# Minibinder mutations against the addiction module toxin RelE

The target is the addiction module toxin RelE from Candidatus Woesearchaeota.

Target sequence: MVYFTDIQPTEHYLKEHEKDVTWDKVVEIIFTTKDPRKKGNRFEIEKHGYYVLFEIKNKVLYVINAKKL

Starting minibinder: NLNRRIRVEMELRGKTYELFIFIFASSKEVLYVMVEDEKGNVAVFVVKASLLGRPASEMSDKEVGEKIIEILSSLDVKKFEEAVEEGEIITIEQ

Modelled complex:
């Protein structure tokens, strides 16, 4: 499980992706995924037909992208 | 996108656990409890919101924290310790 003490959407997610994948769905996916795949300094999850991209900085998880596949 | 975060400490069998309770305004059904042990192992407990007994919005951070500690302390202690050590994701419905 990746460690974080806070979770926040980025402005990019809010502007471009929230209408496609709600914050509630993103949060559910993140908290229910044990081993997200590393992609450089970021992490990605493909689960139940959804894609979520995030990074962790100073123990804060920032959601960058979310799509329906 | 309002996040409510509550940090509490729990002691069980002489071991200390840090609890980070996440309650999202968009999520009425569950809350998420991230539990870290002294070794840095991290587990997630997905707790059915109805187990609080009242809407979280009507509870102080202290009241929510105390109720979550009560719920987690009622689990089988060995299963709780193993879940945290192995970094499991556990759903709590009862």
């Amino acid at each position: 499980m990746v460690y974080f003490t806070d979770i926040q959407p980025t402005e990019h997610y809010l502007k471009e992706h929230e209408k496609d994948v709600t914050w509630d769905k993103v949060v559910e996916i993140i908290f229910t995924t044990k081993d997200p795949r590393k992609k450089g300094n970021r992490f990605e999850i493909e689960k139940h037909g959804y894609y979520v991209l995030f990074e962790i900085k100073n123990k804060v998880l920032y959601v960058i992208n979310a799509k329906k596949l | 996108n309002l996040n409510r975060r509550i940090r509490v400490e729990m002691e069980l069998r002489g071991k200390t656990y840090e609890l980070f309770i996440f309650i999202f305004a968009s999520s009425k059904e569950v809350l998420y409890v991230m539990v870290e042990d002294e070794k840095g192992n991290v587990a997630v407990f997905v707790v059915k919101a109805s187990l609080l007994g009242r809407p979280a919005s009507e509870m102080s951070d202290k009241e929510v924290g105390e109720k979550i500690i009560e719920i987690l302390s009622s689990l089988d202690v060995k299963k709780f310790e193993e879940a945290v050590e192995e970094g499991e994701i556990i759903t709590i419905e009862q």

All structures and binding outcomes here come from prediction, and none has been measured.

## Y32A/G87S/I89V

Scoring Y32A/G87S/I89V suggests much poorer binding than for the starting design, which remains the template (the best design so far). The candidate has no reliable docked structure. In the template, binder Y32 rests on target helix residues V27 and F31, and binder I89 on target T32, T33 and K34. Alanine would strip away the aromatic packing, a plausible but unisolated cause.

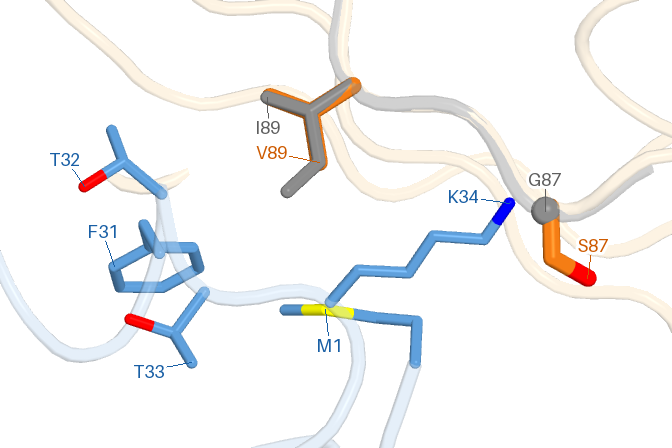
I89V and G87S laid onto the template's pose near target M1 and F31 to K34, with old side chains gray, new ones orange and target residues blue. In every panel, a dashed line is a polar contact in that particular model; the discussion ignores those that don't recur across predictions.

## F24Y/E36D/E86M

For the binder carrying F24Y/E36D/E86M, predicted association is disfavored relative to the template. Binder loop residue F24 touches target I7, V27 and F31, whereas tyrosine reaches only V27, and the binder's S27 stops hydrogen bonding to target D24. The shorter binder D36 only grazes target Y3. Binder M86 retains the hydrogen bond to target K34, as expected for one made by the backbone.

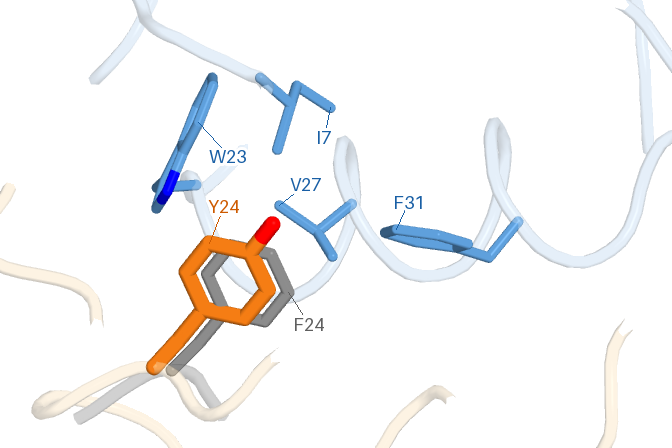
F24Y beside target I7, W23, V27 and F31.

## R5E/Y32K/E88M

The R5E/Y32K/E88M variant should bind far less tightly than the template. Its placement on the target is uncertain, so any explanation rests on the old contacts. Binder K32 would bring a charge to the nonpolar target V27 and F31, and binder E5 would put an acid beside target D6. Either could be costly.

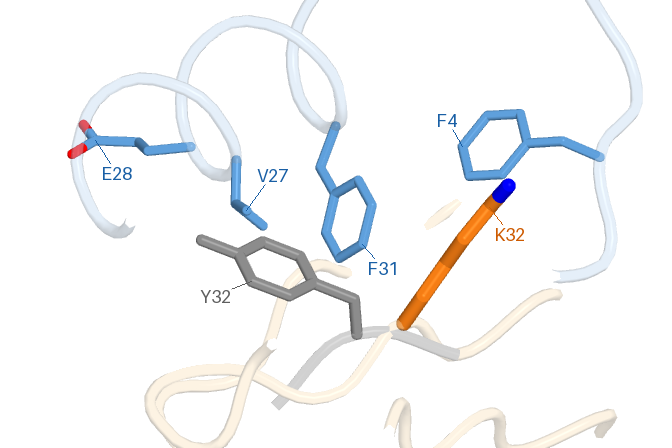
Y32K with target F4, V27, E28 and F31.

## N3F/F22D/Y32W

Scoring N3F/F22D/Y32W points to much weaker binding, again without a dependable model of the complex. Binder F22, on the second strand, covers target F4, T5 and F31, a largely nonpolar surface ill suited to aspartate. Because the mutations come together, whether tryptophan fits at binder position 32 stays unresolved.

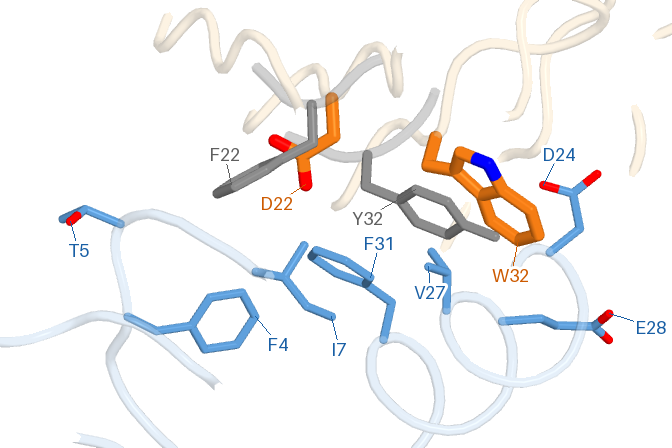
Y32W and F22D near target F4, T5, I7, V27 and F31.

## N3Q/R5Y/E88Q

With N3Q/R5Y/E88Q, computed association is less favorable than for the template. Binder R5 hydrogen bonds to the backbone of target T5, while tyrosine merely lies against that residue. Neither new glutamine engages the target consistently. Binder F20 and M34 also let go of target T5 and F4, respectively, so looser strand packing may contribute.

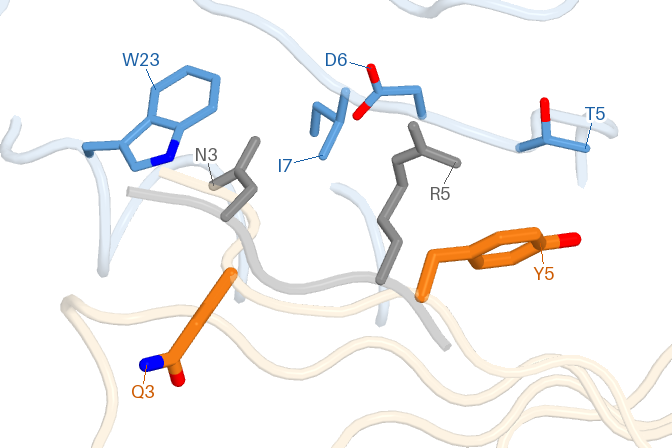
R5Y and N3Q near target T5, D6, I7 and W23.

## R5V/I6V/M34Q

The R5V/I6V/M34Q variant should bind more tightly, and it becomes the template. On the binder's third strand, M34 packs against target F4; glutamine instead hydrogen bonds to the F4 backbone and leans on target Y3. An amide suits exposed backbone, which may explain the gain. Binder V5 hardly reaches the target and V6 makes no lasting contact, so the arginine's hydrogen bond appears dispensable.

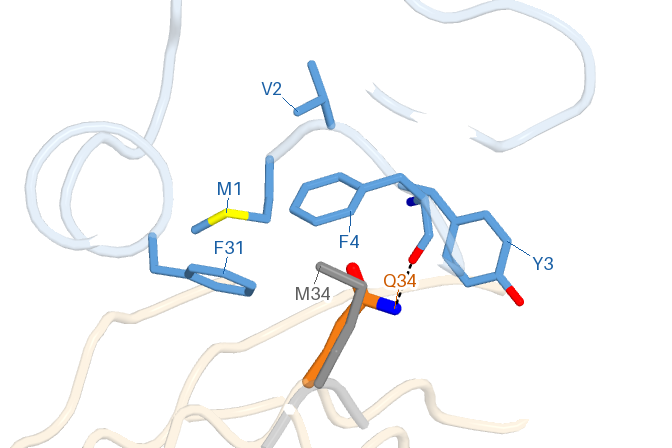
M34Q beside target M1 to F4 and F31.

## F24I/E36I/E88D

Scoring F24I/E36I/E88D suggests much better binding, and all three mutations enter the template. Binder I36 packs against target Y3, which glutamate only brushed, and loop residue D88 forms a salt bridge with target K34. Binder I24 keeps only target V27, while the hydrogen bond to target D24 passes from binder S27 to S26, now reaching the backbone. Nonpolar cover for the tyrosine and charge pairing with the lysine are both plausible contributors.

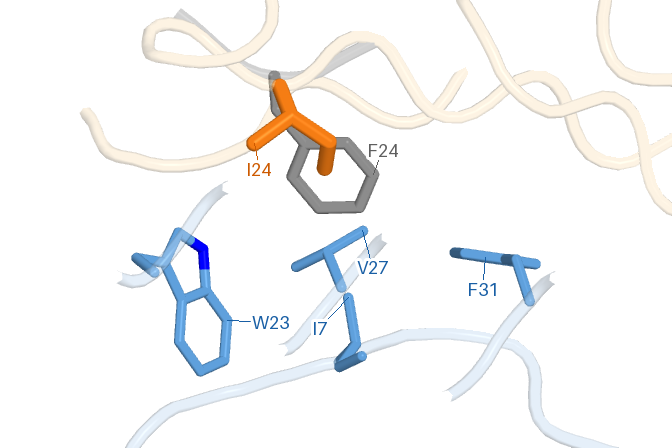
F24I beside target I7, W23, V27 and F31.

## N3D/F20Y/Y32E

For the N3D/F20Y/Y32E candidate, modelled association is strongly disfavored relative to the template. Binder Y32 spans target V27, E28 and F31, but glutamate retains only F31 and brings a like charge near E28. Binder D3 keeps a hydrogen bond to target W23 but loses the one to the I7 backbone. Binder Y20 still meets target T5, leaving position 32 the likeliest culprit.

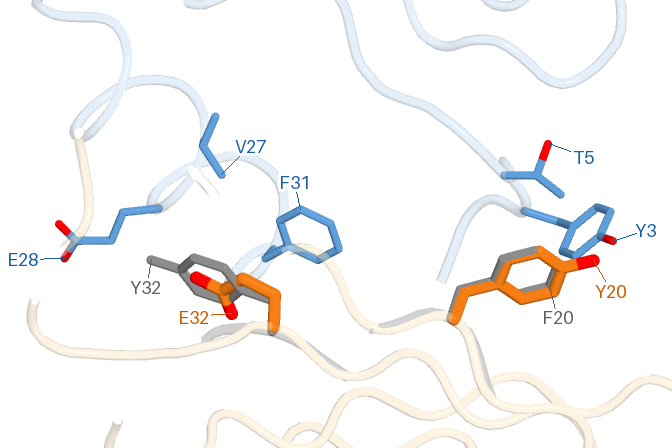
Y32E and F20Y with target Y3, T5, V27, E28 and F31.

## F22Y/I24M/S26L

The F22Y/I24M/S26L variant is expected to bind far less tightly than the template. Binder Y22 holds target I7 and F31 but gives up the phenylalanine's contacts with F4, T5 and D6. Binder M24 and L26 both lie against target D24, offering nonpolar groups to an acidic residue. Either effect could underlie the decline.

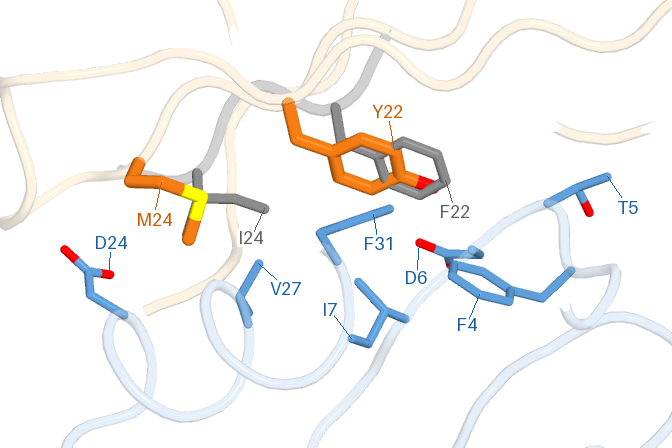
F22Y and I24M near target F4 to I7, D24, V27 and F31.

## L2W/F20H/I36F

Scoring L2W/F20H/I36F suggests poorer binding than for the template. Binder W2 adds target L14 to its contacts with P9 and W23, H20 adds target Y3, and F36 stays on Y3. However, binder Q34 loses its hydrogen bond to the target F4 backbone, and binder V42 leaves Y3. The larger rings may gain contact at their neighbors' expense.

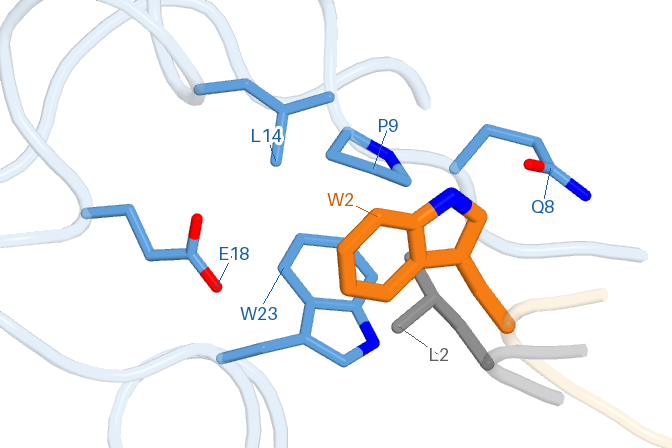
L2W near target Q8, P9, L14, E18 and W23.

## F20M/V44S/I89V

With F20M/V44S/I89V, predicted association is favored, making this candidate the new template. Flexible binder M20 reaches target Y3 as well as T5. On the fourth strand, binder S44 trades packing on target F31 for a hydrogen bond to its backbone, while V89 retains only target T32. Binder N1 and N3 gain hydrogen bonds to target Q8 and D6, respectively. No single mutation can be credited, although I89V is evidently tolerated here.

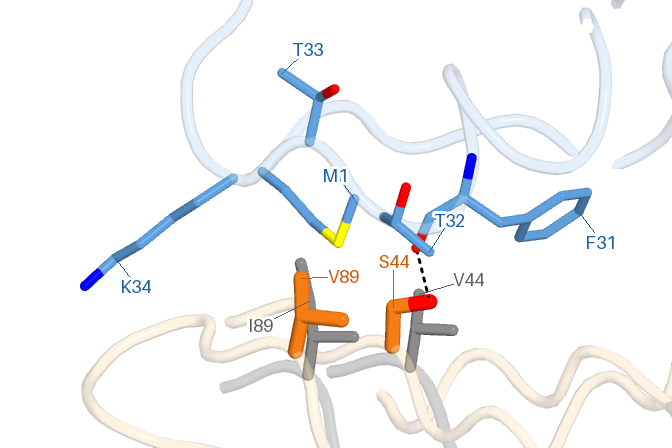
I89V and V44S beside target M1 and F31 to K34.

## M20I/F22L/G87D

The M20I/F22L/G87D variant should bind much more weakly than the template. Binder L22 touches only target F31, abandoning F4, T5 and D6, and binder N1 leaves target Q8 and P9. Binder I20 preserves the methionine's contacts and D87 remains peripheral, so loss of the broad ring at position 22 is the most likely cause.

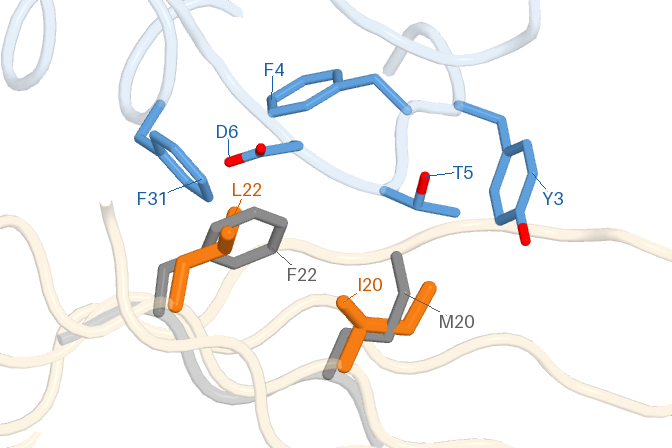
F22L and M20I with target Y3 to D6 and F31.

## N3D/M20F/S44V

Scoring N3D/M20F/S44V suggests essentially unchanged binding, and the template is retained. Binder F20 loses target Y3, V44 returns to packing on target F31, and D3 hydrogen bonds to target W23 instead of D6 and I7. Binder Q34 switches from the backbone of target V2 to that of F4. These exchanges may balance out, and neither M20 nor S44 appears essential.

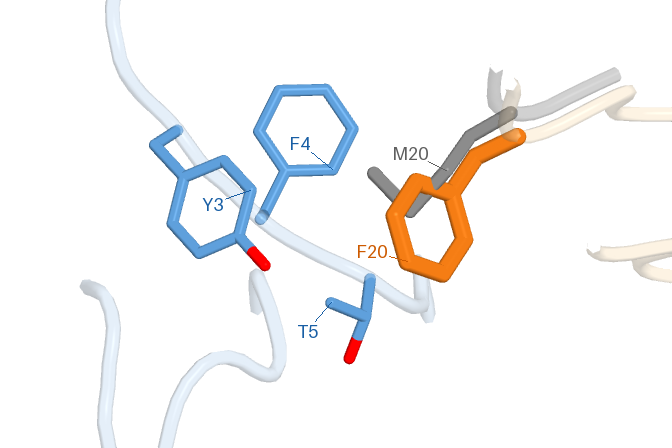
M20F beside target Y3, F4 and T5.

## F22H/Q34L/V42M

For the binder carrying F22H/Q34L/V42M, computed association falls far below that of the template. The smaller, more polar binder H22 keeps target F4 and F31 but loses T5 and D6. Binder L34 packs on target M1, F4 and F31, yet its side chain cannot hydrogen bond to the V2 backbone as glutamine does. Binder M42 adds contact with target V2, apparently without compensating.

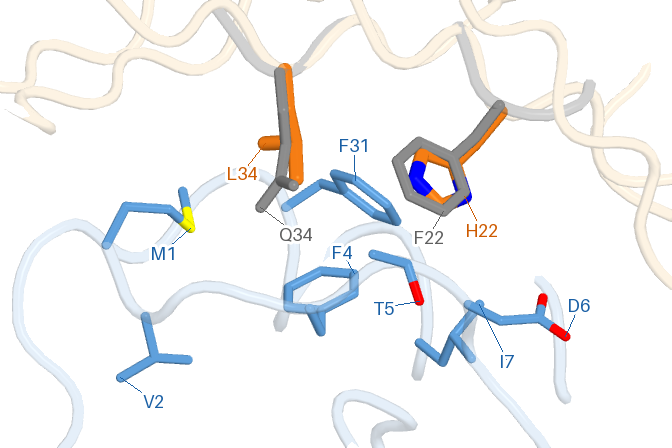
F22H and Q34L near target M1, V2, F4 to I7 and F31.

## V5I/A43E/V46F

The V5I/A43E/V46F variant is predicted to bind far less tightly than the template. Binder F46 gains packing on target F31 and T32, I5 meets target D6, and E43 makes no persistent contact. Binder Q34 loses its hydrogen bond to the target V2 backbone. The contacts do not readily explain so large a drop; crowding or strain within the binder is possible.

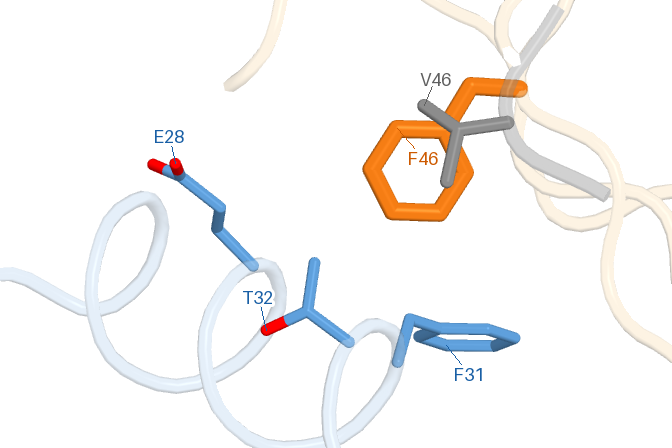
V46F beside target E28, F31 and T32.

## F22Y/I36Y/G87A

Scoring F22Y/I36Y/G87A suggests poorer binding, leaving the template in place. Binder Y22 hydrogen bonds to the backbone of target D6 and reaches I7, but loses T5. Binder Y36 keeps target Y3 and hydrogen bonds to the F4 backbone. Meanwhile, binder N1 releases target Q8 and P9, and N3 exchanges target D6 for W23. The new bonds bring no net predicted benefit, and the contacts leave the reason unclear.

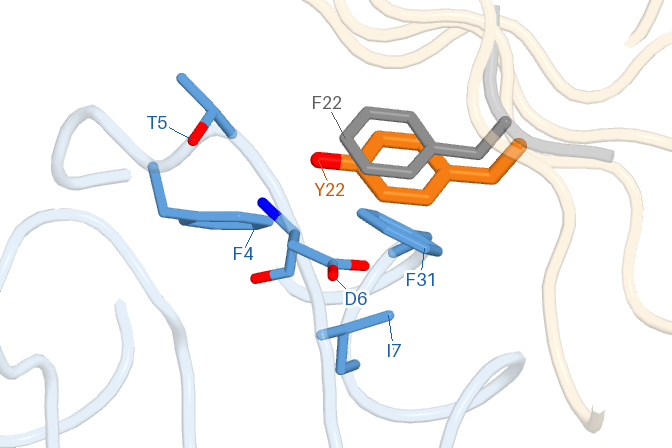
F22Y with target F4 to I7 and F31.

## Final design and target preferences

The best design overall carries R5V/I6V/F20M/F24I/M34Q/E36I/V44S/E88D/I89V. It is predicted to bind far better than the starting design, with a confidently modelled interface.

Final sequence: NLNRVVRVEMELRGKTYELMIFIIASSKEVLYVQVIDEKGNVASFVVKASLLGRPASEMSDKEVGEKIIEILSSLDVKKFEEAVEEGDVITIEQ

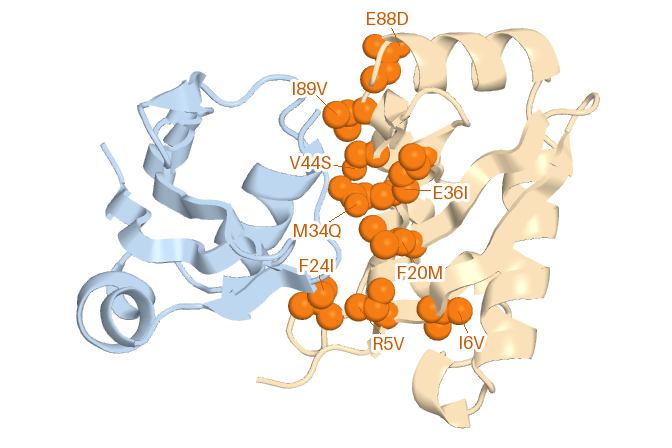
The final complex, with the target pale blue, the binder pale orange and side chains that differ from the start as orange spheres.

The predictions favor an aromatic core, with binder F22 across target F4, T5, D6 and F31, and binder Y32 across target V27, E28 and F31. Every candidate that replaces either ring fares worse, though always alongside other mutations. Around this core they favor aliphatic side chains: binder I36 and V42 on target Y3, I24 on target V27 and V89 on target T32. Binder position 20 accepts methionine or phenylalanine against target T5.

The favored polar contacts are binder Q34 with the target's N-terminal backbone, binder D88 with target K34, and binder N1 and N3 with target D6 to Q8. Binder position 44 accommodates either serine or valine beside target F31.

The predictions argue against charged or smaller residues at binder positions 22 and 32, and against even tyrosine at 22. They also give no support to added bulk at positions 2, 36, 42 or 46, where candidates gain contacts yet bind less well in the models.